# Tuning a Helical Minibinder for a Bacterial PIN Domain

The target is a bacterial PIN domain-containing protein, from a family best known for cutting RNA. The site is a mostly helical surface where hydrophobic and aromatic side chains lie among charged ones.

Target sequence: MTLFVDTNVLLDVLAKREPFYSAAAQVWSLAERGEVKACVSAISFNNLYYIIRKAESKDKAREALRLVRDVFEPIAPDARITNQSIDSPLDDFEDAVQFHSAVRAKARYLISRDPGDFPQTGPPVLTPEEFLATWSSSESGRAK

The starting design, a 75-residue minibinder: MSLLVRLAAFWLGVELERLRRAGRDGPGAARRTLREIRAELARDPVVTPELKRIANRELARVHRESVAAYRRRAQ

A model of the two together, with the target as the first chain:
Amino acid sequence: MTLFVDTNVLLDVLAKREPFYSAAAQVWSLAERGEVKACVSAISFNNLYYIIRKAESKDKAREALRLVRDVFEPIAPDARITNQSIDSPLDDFEDAVQFHSAVRAKARYLISRDPGDFPQTGPPVLTPEEFLATWSSSESGRAK
Amino acid sequence: MSLLVRLAAFWLGVELERLRRAGRDGPGAARRTLREIRAELARDPVVTPELKRIANRELARVHRESVAAYRRRAQ
Repeated sequence: MTLFVDTNVLLDVLAKREPFYSAAAQVWSLAERGEVKACVSAISFNNLYYIIRKAESKDKAREALRLVRDVFEPIAPDARITNQSIDSPLDDFEDAVQFHSAVRAKARYLISRDPGDFPQTGPPVLTPEEFLATWSSSESGRAK
Repeated sequence: MSLLVRLAAFWLGVELERLRRAGRDGPGAARRTLREIRAELARDPVVTPELKRIANRELARVHRESVAAYRRRAQ
């Protein structure tokens, strides 16, 4: 199964931000073990770099990017995703890029701390905790 | 090396630098910051007890080094 993961979920782990930190770390662990395929937008790397560089250092920012790269597949926006995002009614352009990237990746779920920021026209949007509840039920049914 | 170990090392590096910065302000600031870091670590639901022990060992070492360095500068 393929997940698309919002930048903020990655940052919740890297910065230990509650209430999502523990559940987000479990999602990251599932992806690392290969139990799910996890994708992120390539723009998430830019966003994480500048956030962590400001809070810590250039060296810490690159270290964080390596942690993300080793687990998550980046989806690069092309002209089609860019145009869809420009024409999107979403207030946040970066969320629009992520949404259309999740559709391109054929993600089963988009994982976000704030599902309300995304349209209902694509993959279902779940918090990390909501996904884990669904995953636990699926494991009982032997779905992967 | 597992993801949890790599994350714990990443987080520890951040906290060690936080402690070094506080230590440049003196032993009181270092003690307060160490206490805060240890409290945060103790209640962390993701980091294992083994990794917490390792982190606490490194925190104690950097604390002692920071205090010693401050006192040498004050001489």

Every structure and binding effect described here is computed, and none has been measured.

## V47F

Problem: The binder's loop residue Val47 only grazes the target's Lys16 and Tyr21. What happens with phenylalanine here?

Solution: The swap is predicted to impair binding. Phe47 gets no better grip, and although binder Pro45 now meets Tyr21, binder Trp11 loses its backbone hydrogen bonds to the target's Val13 and Leu14. That loss may explain the result.

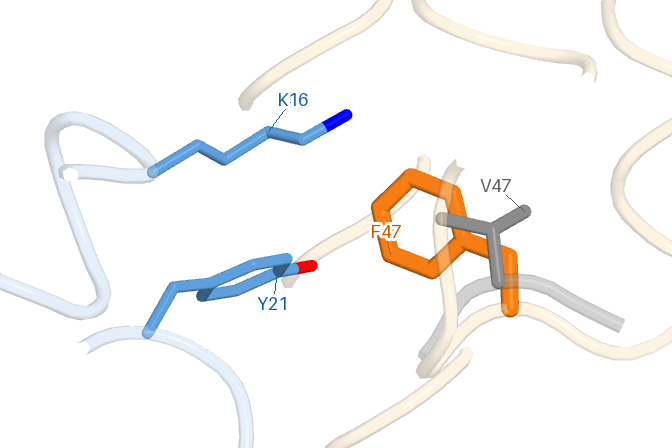
V47F beside target Lys16 and Tyr21, with the old side chain gray, the new one orange and target residues blue. The close-ups each come from a single predicted structure, whose polar contacts are dashed; the discussion ignores those that don't recur across predictions.

## L7S

Problem: Leu7, in the binder's first helix, rests against the target's Val13. How does a small, polar serine compare?

Solution: Predicted binding is greatly diminished, and no reliable pose emerges. This spot probably needs a hydrophobic side chain.

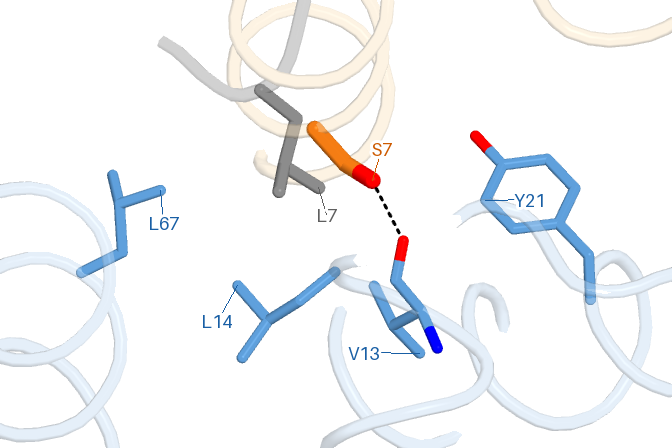
L7S with target Val13, Leu14, Tyr21 and Leu67.

## G13T

Problem: Gly13, in the same binder helix, brushes the target's Lys60. What does threonine do here?

Solution: The calculation disfavors it. Thr13 makes only glancing contact with Lys60 and target Glu63, which does not explain the drop.

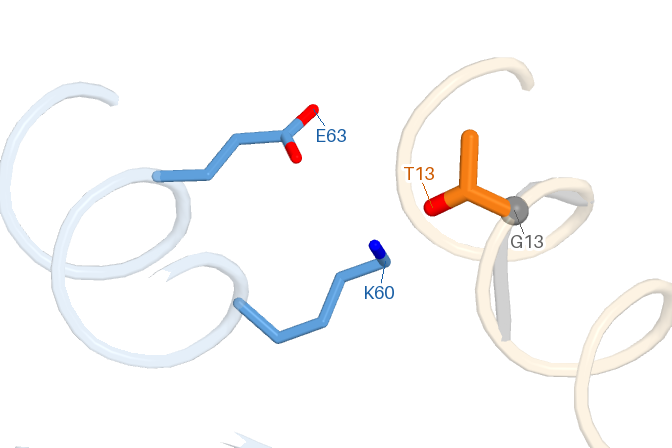
G13T near target Lys60 and Glu63.

## L3I and A30Q

Problem: Binder Leu3 lies against the target's Trp28 and Glu32, while Ala30, in the binder's second helix, has no consistent target contact. How do isoleucine at 3 and glutamine at 30 fare together?

Solution: The pair is predicted to improve binding and becomes the best design so far. Ile3 keeps both partners, adds target Leu67 and Val71, and forms a backbone hydrogen bond with Glu32. Gln30 stays off the interface.

Elsewhere, binder Leu7 reaches Trp28 and binder Glu17 engages target Ser57 and Lys60. In the binder's loop, Asp44 loses its salt bridge to target Lys16, and Val46 leaves target Tyr21. Fuller hydrophobic packing may account for the gain, but neither swap is tested alone.

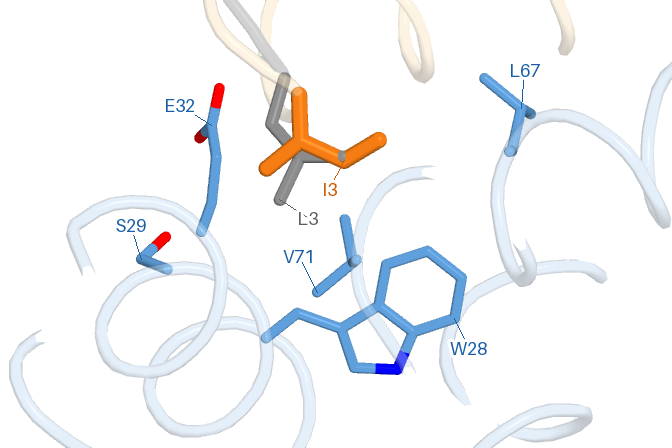
L3I among target Trp28, Ser29, Glu32, Leu67 and Val71.

## L12F

Problem: Leu12, in the binder's first helix, makes no lasting contact with the target. Does phenylalanine change anything?

Solution: Predicted binding is essentially unchanged, so the swap is not kept. Phe12 also finds no partner, and binder Leu7 slips off target Trp28 at no evident cost.

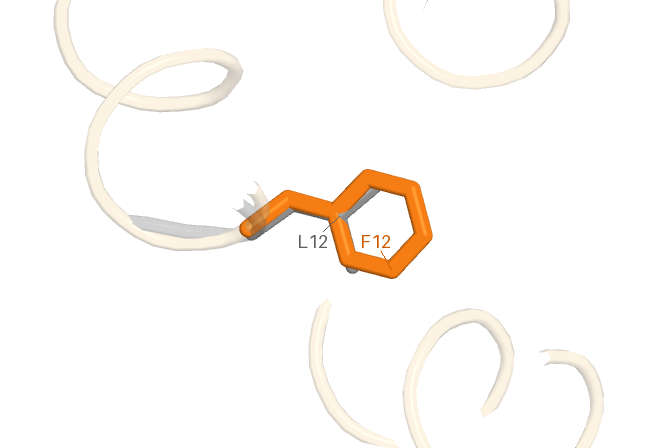
L12F, with no target residue close enough to draw.

## L7E and E40Q

Problem: Binder Leu7 contacts target Val13 and Trp28, and Glu40, in the second helix, forms a salt bridge with target Lys16. What if they become glutamate and glutamine, respectively?

Solution: The calculation strongly disfavors the pair and gives no trustworthy pose. A charge in a hydrophobic spot and the loss of a salt bridge could each contribute.

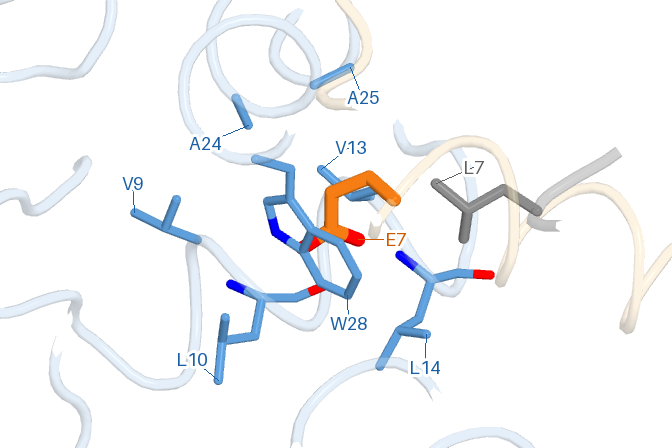
L7E laid onto the earlier design's pose, with target residues including Val13, Leu14 and Trp28.

## F10L and E17Q

Problem: In the binder's first helix, Phe10 nestles among target Lys60, Glu63, Ala64 and Leu67, while Glu17 hydrogen-bonds to Ser57 and leans on Lys60. How do leucine at 10 and glutamine at 17 compare?

Solution: Together they are predicted to impair binding severely, leaving the pose uncertain. Leucine may underfill the ring's space and glutamine removes a charge, but their effects cannot be separated.

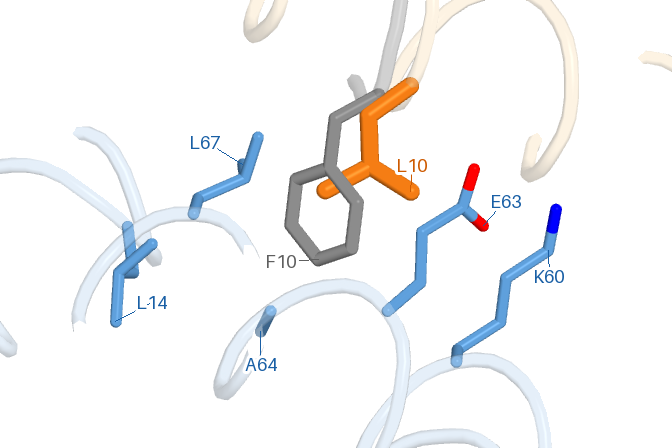
F10L with target Leu14, Lys60, Glu63, Ala64 and Leu67.

## E17I

Problem: What if binder Glu17, which contacts target Ser57 and Lys60, becomes isoleucine?

Solution: Predicted binding is sharply diminished. Ile17 still touches Lys60 but loses the hydrogen bond. Binder Leu7 also leaves target Trp28, while binder Arg21 gains a hydrogen bond to the backbone of target Ala55. Losing a negative charge beside Lys60 is a plausible cause.

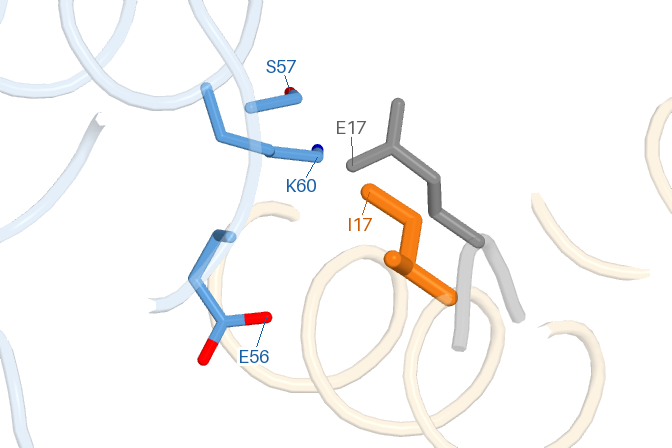
E17I beside target Glu56, Ser57 and Lys60.

## E40Y

Problem: Binder Glu40 lies along target Lys16 and pairs with its charge. How does tyrosine do in its place?

Solution: This design is disfavored by the calculation. Tyr40 keeps the packing and hydrogen-bonds to target Glu18, which apparently does not make up for the salt bridge.

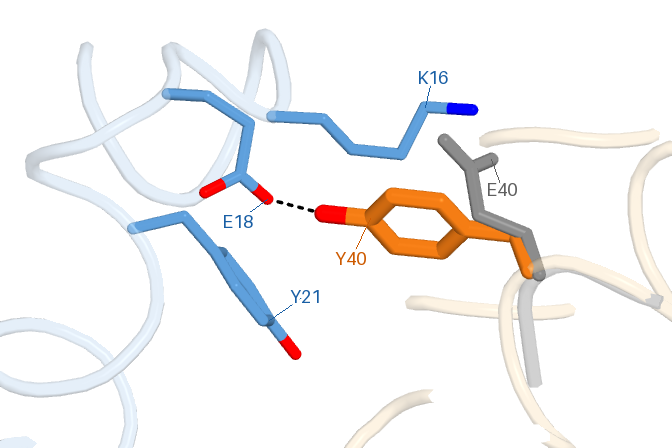
E40Y with target Lys16, Glu18 and Tyr21.

## R6I

Problem: Arg6, in the binder's first helix, rests on target Leu67 and forms a salt bridge with Asp70. What does isoleucine do here?

Solution: The swap is predicted to impair binding badly, and no dependable pose is found. Arginine offers both a long carbon stem and a charged tip, and isoleucine probably lacks the reach and charge to replace it.

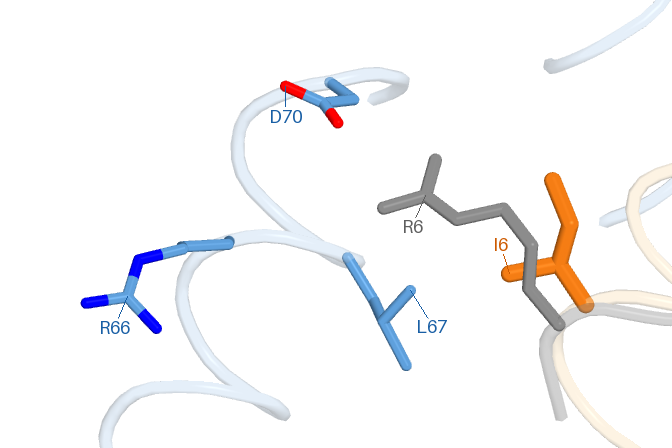
R6I near target Arg66, Leu67 and Asp70.

## I37R

Problem: Ile37, in the binder's second helix, has no steady partner on the target. What follows from a swap to arginine?

Solution: It is predicted to boost binding, giving a new best design so far. Arg37 has no steady partner either, but binder Asp44 regains its salt bridge with target Lys16. The effect is presumably indirect, and the contacts do not show how it arises.

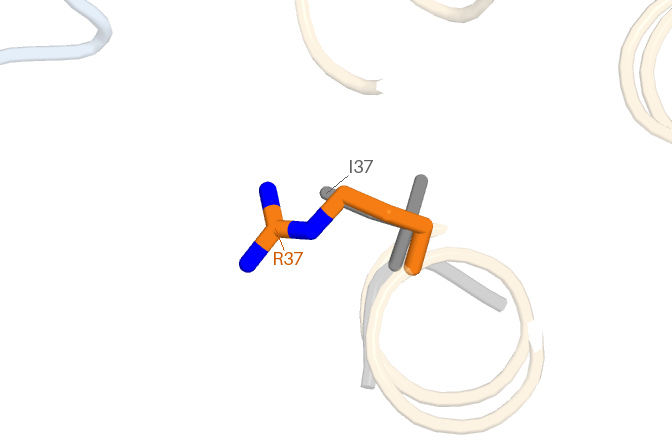
I37R, with no target residue near enough to draw.

## E17D

Problem: Binder Glu17 contacts target Ser57 and Lys60 and sits near the like charge of Asp59. How does the shorter aspartate compare?

Solution: The calculation rates the two about equally, and Glu17 stays. Asp17 keeps the Lys60 contact without the Ser57 hydrogen bond. Set beside the isoleucine result, this suggests that the charge matters more than that bond.

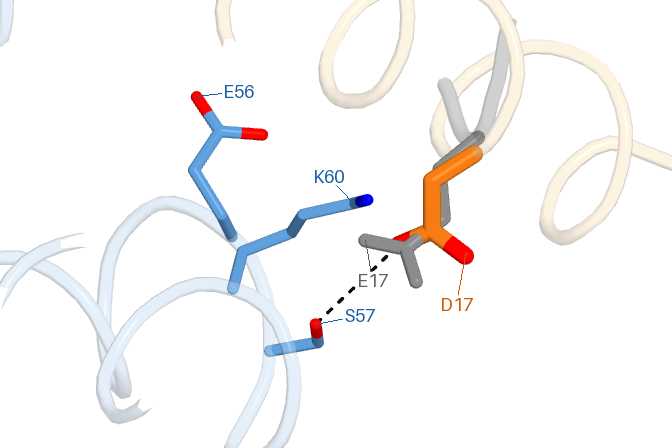
E17D with target Glu56, Ser57 and Lys60.

## V47F in a Changed Background

Problem: With L3I, A30Q and I37R in place, binder Val47 has no consistent target contact. What does phenylalanine do now?

Solution: This time the calculation favors it, and it joins the best design so far. Phe47 only brushes target Tyr21, but binder Val46 returns to that ring and binder Phe10 picks up target Leu14. Trp11 keeps the hydrogen bonds it lost on the earlier attempt. The swap's value seems to depend on how the rest of the binder sits.

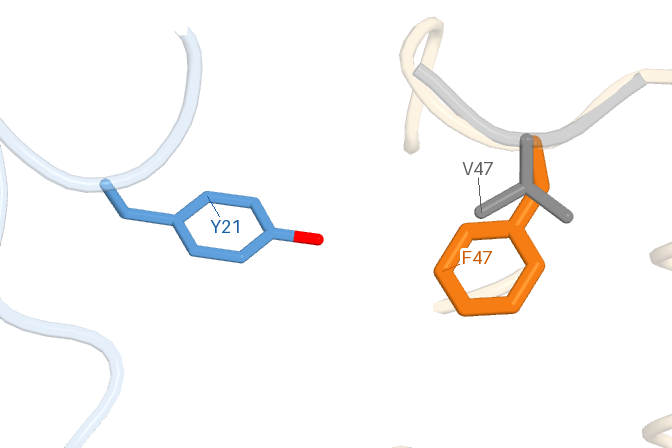
V47F beside target Tyr21.

## D44I

Problem: The binder's loop residue Asp44 forms a salt bridge with target Lys16, and both hydrogen-bonds to and rests against Tyr21. How does isoleucine fare?

Solution: A large drop in binding is predicted. Ile44 merely lies against Lys16, binder Val46 comes off Tyr21, and contacts shift as far away as binder Ile3. The carboxylate likely anchors the loop in a way a hydrocarbon cannot.

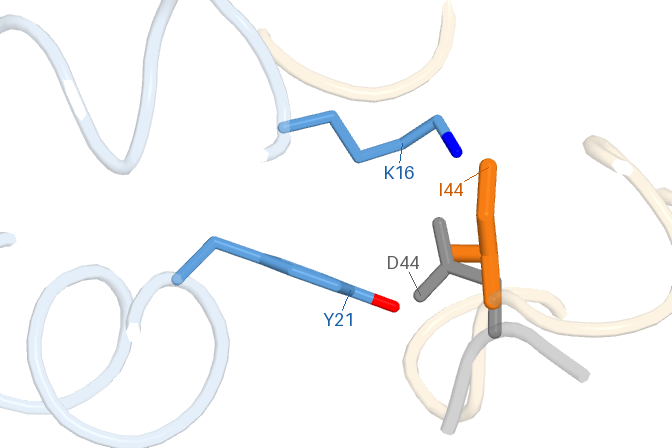
D44I with target Lys16 and Tyr21, the old binder laid onto the new pose.

## E17K

Problem: Binder Glu17 touches target Ser57 and Lys60, with the acidic Glu56 and Asp59 close by. What happens when lysine reverses its charge?

Solution: The design is heavily disfavored by the calculation. Lys17 only skims Glu56 and Ser57, and binder Arg21 loses its salt bridge and other contacts with Glu56. Despite the nearby acids, this position seems to want a negative charge, perhaps because it lies among target Lys60 and the binder's own arginines.

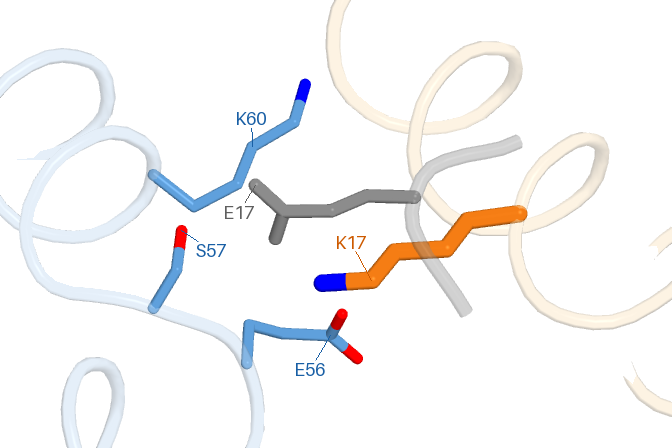
E17K near target Glu56, Ser57 and Lys60.

## F10T and W11Y

Problem: Binder Phe10 sits among target Leu14, Lys60, Glu63, Ala64 and Leu67. Its neighbor Trp11 contacts target Val13, Lys16 and Tyr21 and hydrogen-bonds to the backbone of Val13 and Leu14. What do threonine at 10 and tyrosine at 11 do?

Solution: They are predicted to diminish binding greatly, with no convincing pose. Threonine is much smaller than phenylalanine, and tyrosine lacks tryptophan's ring NH. Either or both could be responsible.

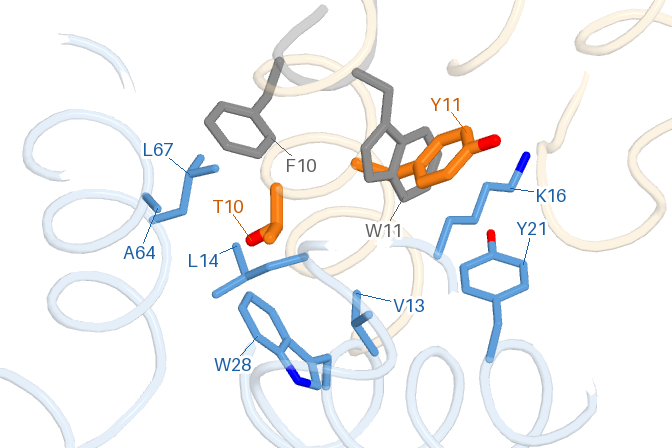
F10T and W11Y laid onto the earlier design's pose, with target residues including Val13, Leu14, Tyr21 and Leu67.

## L7I

Problem: Binder Leu7 packs against target Val13 and Trp28. How does its isomer, isoleucine, compare?

Solution: Predicted binding holds about level, and Leu7 is retained. Ile7 keeps both contacts, suggesting that size and hydrophobicity matter more here than branching.

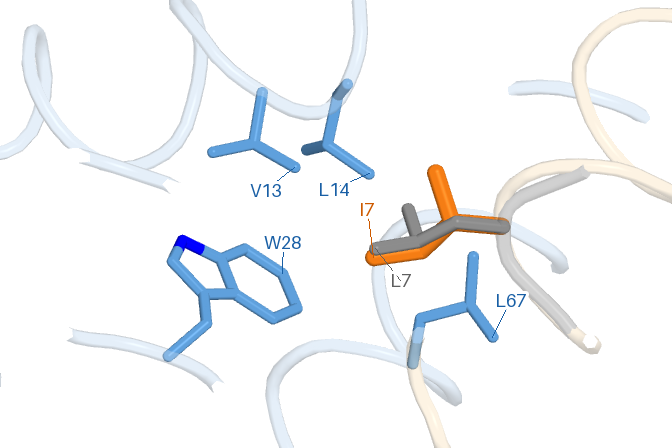
L7I with target Val13, Leu14, Trp28 and Leu67.

## The Final Design

The best design overall carries L3I, A30Q, I37R and V47F. It is strongly favored over the start by the calculation, and its interface is modelled with confidence.

Final sequence: MSILVRLAAFWLGVELERLRRAGRDGPGAQRRTLRERRAELARDPVFTPELKRIANRELARVHRESVAAYRRRAQ

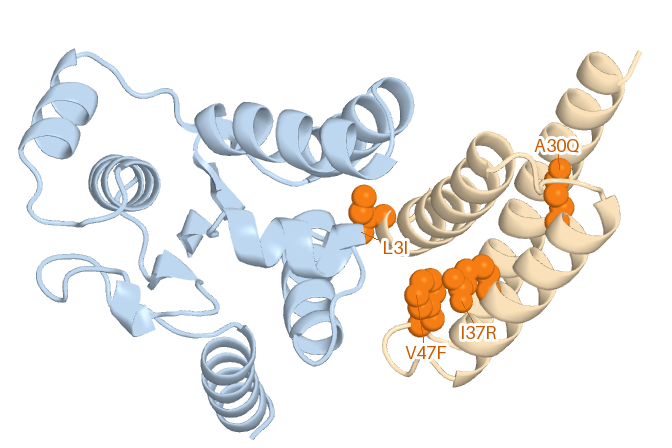
The final complex, with the target pale blue, the binder pale orange and side chains that differ from the start shown as orange spheres.

## What This Target Wants

The predictions favor a hydrophobic face on the binder's first helix: isoleucine at 3 against target Trp28, Leu67 and Val71, and leucine or isoleucine at 7 against Val13 and Trp28. Binder Phe10 and Trp11 carry the middle of the interface and look worth keeping, though each was changed only alongside another residue.

Around that face, the predictions favor specific charges. Binder Arg6 pairs with target Asp70, an acid at 17 sits beside target Lys60, and binder Glu40 and Asp44 meet target Lys16. Binder Arg18 and Arg21 also pair with target Glu56, although neither was varied.

The calculation argues against a small polar residue at binder position 7, threonine at 13, lysine at 17, and trading the charges at 6, 17, 40 or 44 for hydrophobic or aromatic side chains. Positions with little direct contact, such as 37 and 47, can still improve predicted binding, but a swap there is best judged in the design that will carry it.